Mutating an antibody Fv against an antitoxin

Target, an antitoxin: MKRIEINKYIVADPQVCHGKPTFVGTRVMVWQVLEMLSAGESSKQIMEAFSSLTERHIKAALDYASSITREGYVVINPKIQVPA

Starting Fv, with each chain numbered sequentially: VH: QVQLLESGGKLVKPGGSLRLSCAASGFTFSHYAMIWIRQAPGKGLEWISYISKNGKKTIYADSLMGRFTISRDNAKNSLYLQMNSLRTEDTAVYYCARGEYGDPLTGLGGGEFDHWGQGTLVTVSS VL: DIVMTQSPLSLPVTPGEPASISCRSSQSLVNKFGSNDLEWYLQKPGQSPQLLIYLAKYRESGVPDRFSGSGSGTDFTLKISRVEAEDAGVYYCMQSRQTPFTFGGGTKVEIK

Here is the predicted structure of the unmutated complex.
């Protein structure tokens, strides 16, 4: 698995947070920002919680989410297989 | 690595037309807004035009007076500037630059032009 | 149009010494997020401009930490803590608050 630069602000690096999308140069995961947004937190509150981020990063998180949902999504198998 | 390469600059007479191209590589071109900026010889920088990632939003400096048209072809990773009714004051090096990722943040492109081409010289002279 | 005024126009600096460049705008550059829509660019001799600072104070990736931006509203400063020979060139501020985006007139930094 190799490092993938998703855009200017977001990277998937296997050595950072197990390859989950993070903001370049940080260990802040994109899903953390998206969860704060869905909980109704403002851009100001998010930047106070993660001082390394600006409104550009928050916008990039939303654009990333929009892009992947527009392309479709991977259906994760919700069934747990019971070993035989 | 991100690369931008302008082409098409040459000597033209006043009143003439010219189309500049900018070839992009090393990034997902269709996800970024793009910018044209020019610099007259020995002078400062002038922002002249913006195009959104999908090409649906364009903005021009008022000084162009409708003479220039920005366009893009995302299938060819290419940005264009069609210049008509050229004047001697249009003499400049023309740069393409990568604009912001995604859609405009506040209805405008951001000002973080993080990658620029090497420029192409347009000379307008009789 | 927002007018951007830079000073000084020319700045000779001895290597290892600090440098400070001023940029003033005719209107506030504060955006709806409370940030300032102000960028700094460096154009080294014979090269294209390169982004140094965005949102008045954040360094672009790969820019050495001797560069710092500060200021708010209409008054902005770029500082170089210890100038190196490679820092020579023309520095431009640009406002990105409203179209047309406009640059300052430039500050030529000379190393000698």
């Amino acid at each position: 698995m190799k490092r993938i630069e998703i855009n200017k602000y977001i990277v998937a690096d296997p050595q950072v947070c197990h390859g989950k999308p993070t903001f370049v140069g940080t260990r802040v995961m994109v899903w953390q920002v998206l969860e704060m947004l869905s909980a109704g937190e403002s851009s100001k509150q998010i930047m106070e919680a993660f001082s390394s981020l600006t409104e550009r990063h928050i916008k990039a998180a939303l654009d990333y989410a929009s892009s992947i949902t527009r392309e479709g999504y991977v259906v994760i198998n919700p069934k747990i297989q019971v070993p035989a | 690595q991100v690369q931008l390469l302008e082409s098409g600059g040459k000597l033209v007479k006043p009143g003439g037309s010219l189309r500049l191209s900018c070839a992009a590589s090393g990034f997902t071109f269709s996800h970024y807004a793009m910018i044209w900026i020019r610099q007259a010889p020995g002078k400062g920088l002038e922002w002249i035009s913006y195009i959104s990632k999908n090409g649906k939003k364009t903005i021009y400096a008022d000084s162009l007076m409708g003479r220039f048209t920005i366009s893009r072809d995302n299938a060819k990773n290419s940005l264009y500037l069609q210049m008509n009714s050229l004047r001697t004051e249009d003499t400049a090096v023309y740069y393409c630059a990568r604009g912001e990722y995604g859609d405009p943040l506040t209805g405008l492109g951001g000002g973080e032009f993080d990658h620029w081409g090497q420029g192409t010289l347009v000379t307008v002279s009789s | 149009d927002i007018v951007m005024t830079q000073s000084p126009l020319s700045l000779p600096v001895t290597p290892g010494e600090p440098a400070s460049i001023s940029c003033r705008s005719s209107q506030s550059l504060v955006n709806k997020f409370g940030s300032n829509d102000l960028e700094w660019y460096l154009q080294k001799p014979g090269q294209s401009p390169q982004l140094l600072i965005y949102l008045a104070k954040y360094r672009e990736s790969g820019v050495p930490d001797r560069f710092s931006g500060s200021g708010s509203g209409t008054d902005f400063t770029l500082k170089i803590s210890r100038v190196e020979a490679e820092d020579a060139g023309v520095y431009y501020c640009m406002q990105s608050r409203q179209t047309p985006f406009t640059f300052g007139g430039g500050t030529k930094v000379e190393i000698k």

Every structure and binding outcome here comes from computation rather than experiment.

1. With the starting design as the template, heavy-chain G102L lowers predicted affinity. This CDR-H3 glycine only grazes target K59 and D63, and the mutant cannot be placed reliably on the target. The loop may lack room for a side chain here.

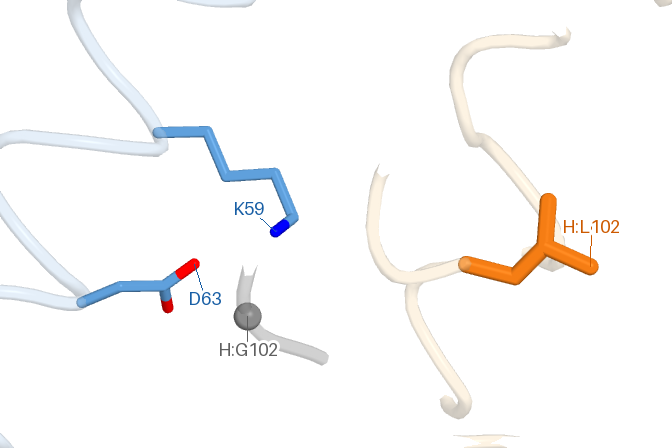
Heavy-chain G102L laid onto the template's pose, with the old residue gray, the new one orange and target K59 and D63 blue. Throughout, dashed lines are the polar contacts of just the one model drawn; the text goes by what most predictions agree on, which may be fewer bonds.

2. With light-chain Y54D, binding is expected to increase. The framework tyrosine merely brushes target T54 and H57, whereas aspartate lies against target R56 and forms a salt bridge with it. Light-chain E39 also replaces light-chain D37 as a partner of that arginine. Better charge pairing plausibly explains the gain, and the mutant becomes the template.

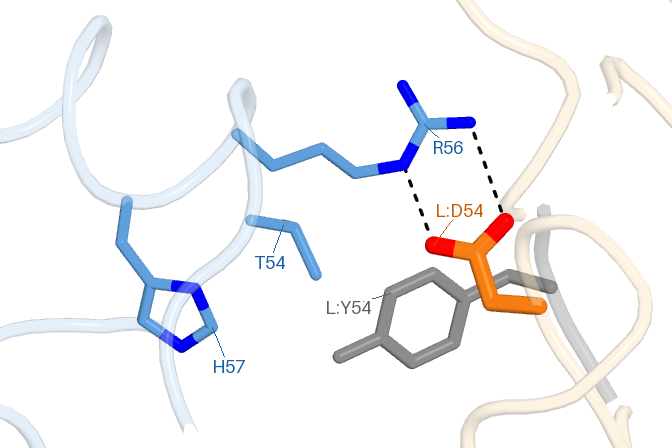
Light-chain Y54D with target T54, R56 and H57.

3. Heavy-chain G102L, repeated on the new template, probably impairs modelled binding. Leucine makes no lasting contact, and the Fv shifts. Heavy-chain H31 reaches target E5 and I6, but heavy-chain Y101 loses target N7, and heavy-chain D103 loses its backbone hydrogen bond to target K59. Glycine seems to help the loop settle.

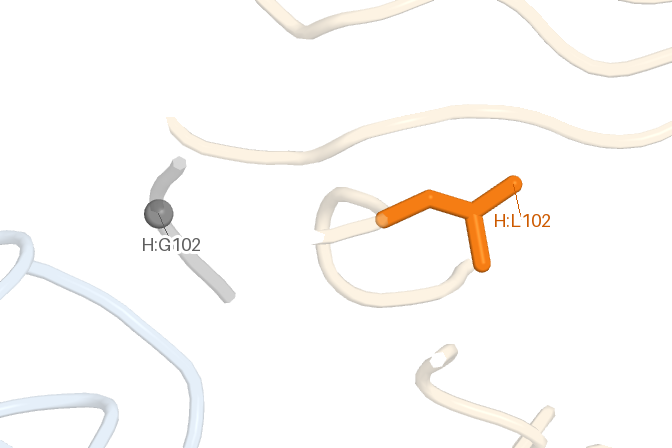
Heavy-chain G102L, with the template laid onto the mutant's pose.

4. Heavy-chain G111E is predicted to leave the Fv far less able to bind. Both residues only skim target R56 from CDR-H3, so the added charge earns no salt bridge. The pose shifts, and although heavy-chain E112 gains target K8 and Y9, the loop loses its backbone hydrogen bonds to target K59 and D63.

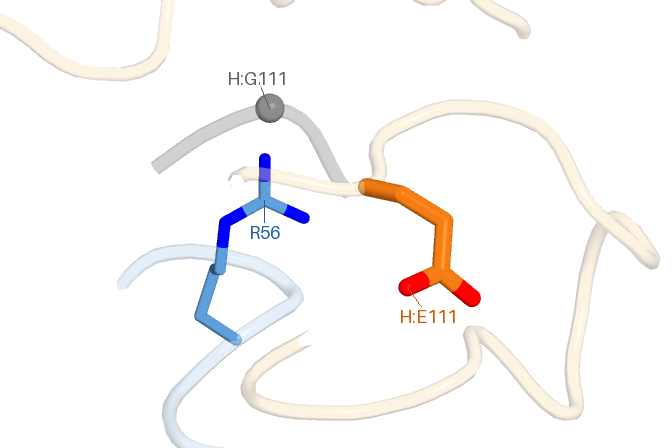
Heavy-chain G111E with target R56.

5. Heavy-chain Y101R shows much poorer computed binding. The CDR-H3 tyrosine hydrogen-bonds to target N7 and rests against N7, Y9, A60 and D63, with a backbone hydrogen bond to K59. The mutant has no dependable pose. Despite the nearby aspartate, this partly nonpolar patch may suit a flexible cation badly.

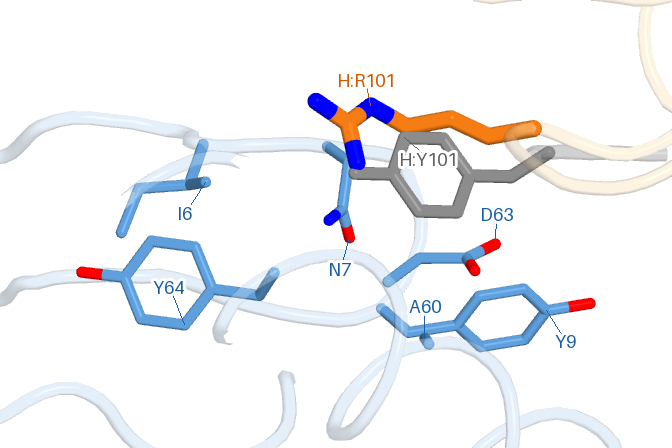
Heavy-chain Y101R laid onto the template's pose, with target N7, Y9, A60 and D63.

6. For heavy-chain G111V, predicted affinity falls below the template's. Valine, like glycine, hardly reaches target R56. Heavy-chain G110 and E112 gain polar contacts, but the backbone hydrogen bonds to target K59 and D63 vanish again. Since charged and nonpolar replacements share this loss, glycine's size or backbone freedom likely matters.

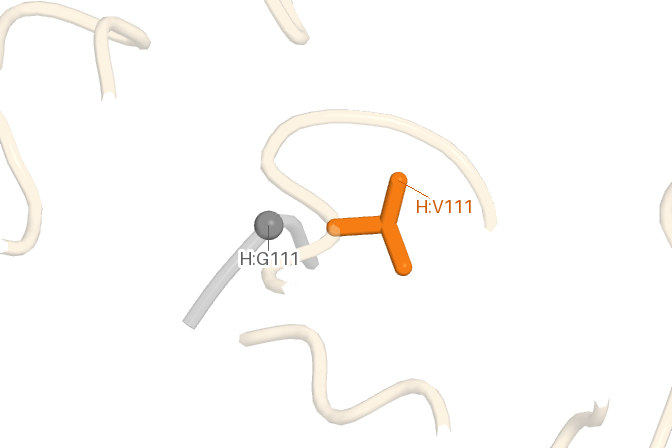
Heavy-chain G111V in close-up.

7. Heavy-chain E112D keeps predicted affinity near the template's level. The shorter CDR-H3 acid retains the packing and salt bridge with target R56, adding a salt bridge to target K8 and a hydrogen bond to Y9. Heavy-chain D103 loses its backbone hydrogen bond to target D63, perhaps offsetting these gains. The template keeps glutamate.

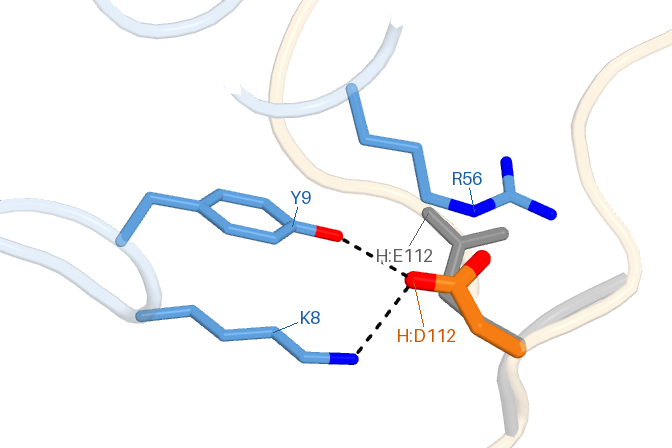
Heavy-chain E112D with target K8, Y9 and R56.

8. With light-chain S35K, binding is expected to decrease sharply. The CDR-L1 serine hydrogen-bonds to target E55, and the mutant finds no reliable pose. Lysine could complement that glutamate in principle, but may be too long for a site within a serine's reach.

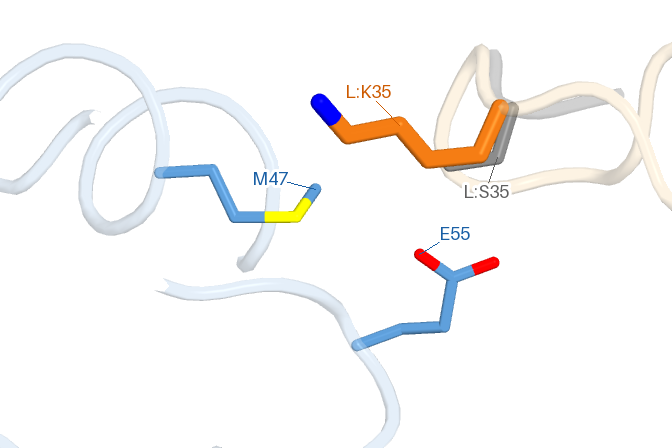
Light-chain S35K laid onto the template's pose, with target M47 and E55.

9. Light-chain Y58R probably impairs modelled binding. The CDR-L2 tyrosine rests on target T54. Arginine gives up that contact and brings a positive charge close to target K8, so lost packing and repulsion are both likely contributors.

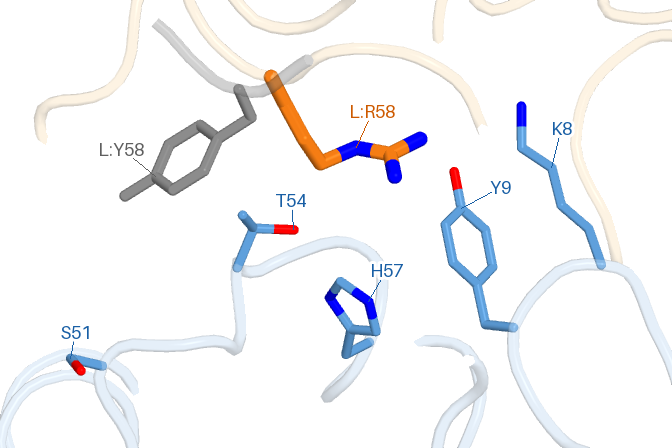
Light-chain Y58R with target K8, Y9, S51, T54 and H57.

10. Light-chain F33R is predicted to leave the Fv much less able to bind. The CDR-L1 phenylalanine lies against target S43 and E55, both in helices. With arginine, no trustworthy pose emerges, suggesting that a possible charge pair with the glutamate cannot replace the ring's packing.

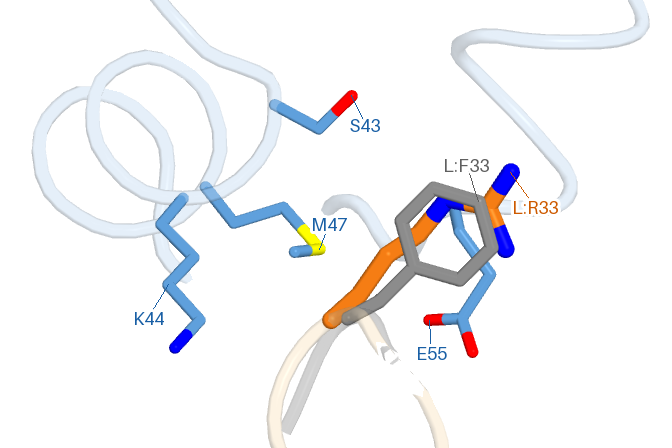
Light-chain F33R laid onto the template's pose, with target S43, K44, M47 and E55.

11. Light-chain F33I shows far poorer computed binding. Isoleucine keeps the position beside target S43 and E55 nonpolar, yet the pose is again uncertain. Hydrophobicity alone appears insufficient, and the flat face or reach of the ring may be needed.

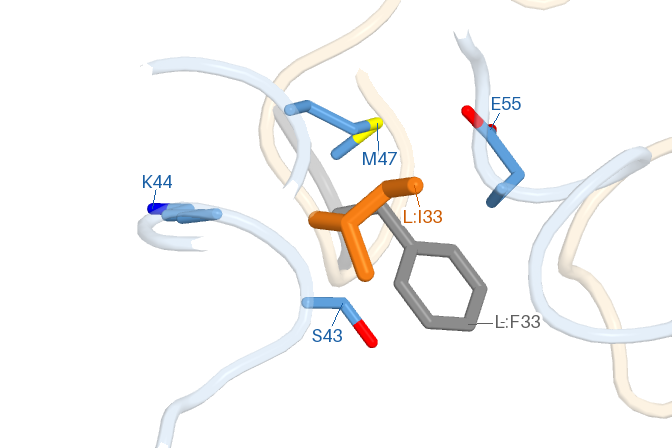
Light-chain F33I laid onto the template's pose, with target S43, K44, M47 and E55.

12. For light-chain N31F, predicted affinity drops far below the template's. This CDR-L1 asparagine hydrogen-bonds to target E55, which a phenyl ring cannot do. The mutant has no settled pose to inspect, but crowding a carboxylate while removing its polar partner is a plausible cause.

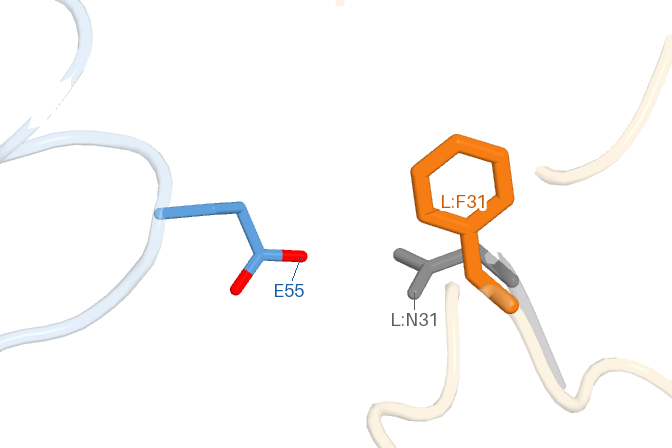
Light-chain N31F laid onto the template's pose, with target E55.

13. Relative to the template, light-chain S35N raises predicted affinity. Asparagine preserves serine's hydrogen bond to target E55 and also packs against that residue. A modestly larger neutral side chain seems to fill the space without lysine's excess length. The mutation joins light-chain Y54D in the template.

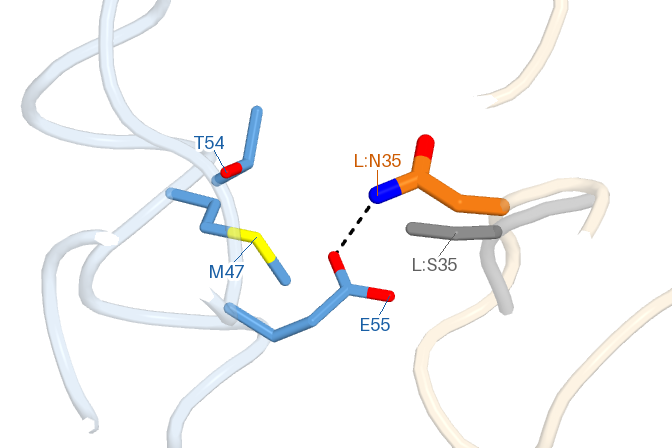
Light-chain S35N with target M47, T54 and E55.

14. With heavy-chain D114Y, binding is expected to decrease. Tyrosine still leans on target K8 but forfeits the CDR-H3 aspartate's salt bridge. Heavy-chain Y32 loses its hydrogen bond to that lysine's backbone, and heavy-chain E100 and Y101 lose polar contacts with target K59. New packing nearby apparently fails to compensate.

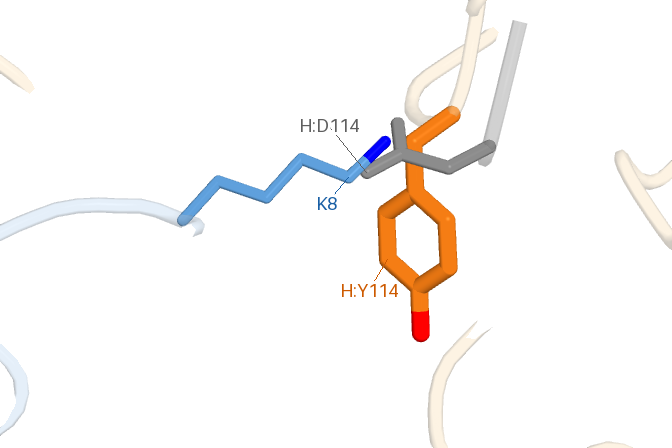
Heavy-chain D114Y with target K8.

15. Heavy-chain Y101L probably improves modelled binding. Leucine gives up the hydrogen bond to target N7 and the packing against D63, but nestles against N7, Y9 and A60 and keeps the backbone hydrogen bond to K59. Heavy-chain K53 now forms a salt bridge with target D63, and light-chain F33 reaches target M47. Compact nonpolar packing seems more useful here than tyrosine's hydroxyl, and the mutant becomes the template.

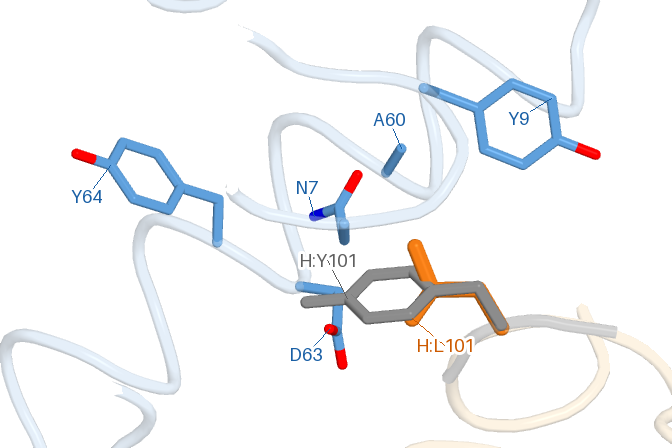
Heavy-chain Y101L with target N7, Y9, A60, D63 and Y64.

16. Light-chain D54Y is predicted to leave the Fv far less able to bind. The restored tyrosine only skirts target Y9, R56 and H57, and the arginine loses its salt bridges to light-chain D54 and E39. Heavy-chain L101 also loses contact with target Y9. This reversal supports the value of an acid here, and aspartate stays.

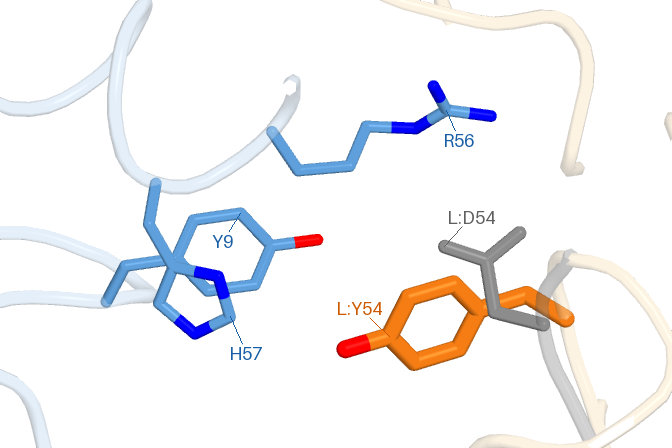
Light-chain D54Y with target Y9, R56 and H57.

The best design combines light-chain Y54D/S35N with heavy-chain Y101L. It is predicted to bind far better than the starting Fv, with moderate confidence in the modelled interface.

Final Fv: VH: QVQLLESGGKLVKPGGSLRLSCAASGFTFSHYAMIWIRQAPGKGLEWISYISKNGKKTIYADSLMGRFTISRDNAKNSLYLQMNSLRTEDTAVYYCARGELGDPLTGLGGGEFDHWGQGTLVTVSS VL: DIVMTQSPLSLPVTPGEPASISCRSSQSLVNKFGNNDLEWYLQKPGQSPQLLIDLAKYRESGVPDRFSGSGSGTDFTLKISRVEAEDAGVYYCMQSRQTPFTFGGGTKVEIK

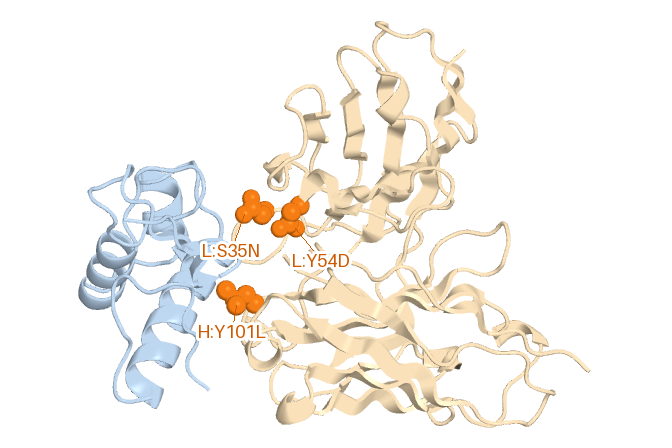
The final complex, with the target pale blue, the Fv pale orange and the mutated side chains as orange spheres.

The predictions favor acids facing the target's basic residues: light-chain D54 and E39 and heavy-chain E112 around target R56, and heavy-chain D114 and light-chain E60 at target K8. Aspartate serves about as well at heavy-chain 112. Around target E55, they favor neutral hydrogen-bond donors at light-chain 31 and 35, with asparagine at both, and an aromatic ring at light-chain 33. The target patch of N7, Y9 and A60 is best served, among the residues tried, by nonpolar leucine at heavy-chain 101.

They disfavor replacing the glycines at heavy-chain 102 and 111 with larger residues, which appears to disturb CDR-H3's backbone hydrogen bonds to the target helix bearing K59. They also disfavor trading salt bridges or the hydrogen bond of light-chain N31 for aromatic bulk, and placing long cations at heavy-chain 101 or light-chain 33, 35 and 58, even where a target acid lies close by.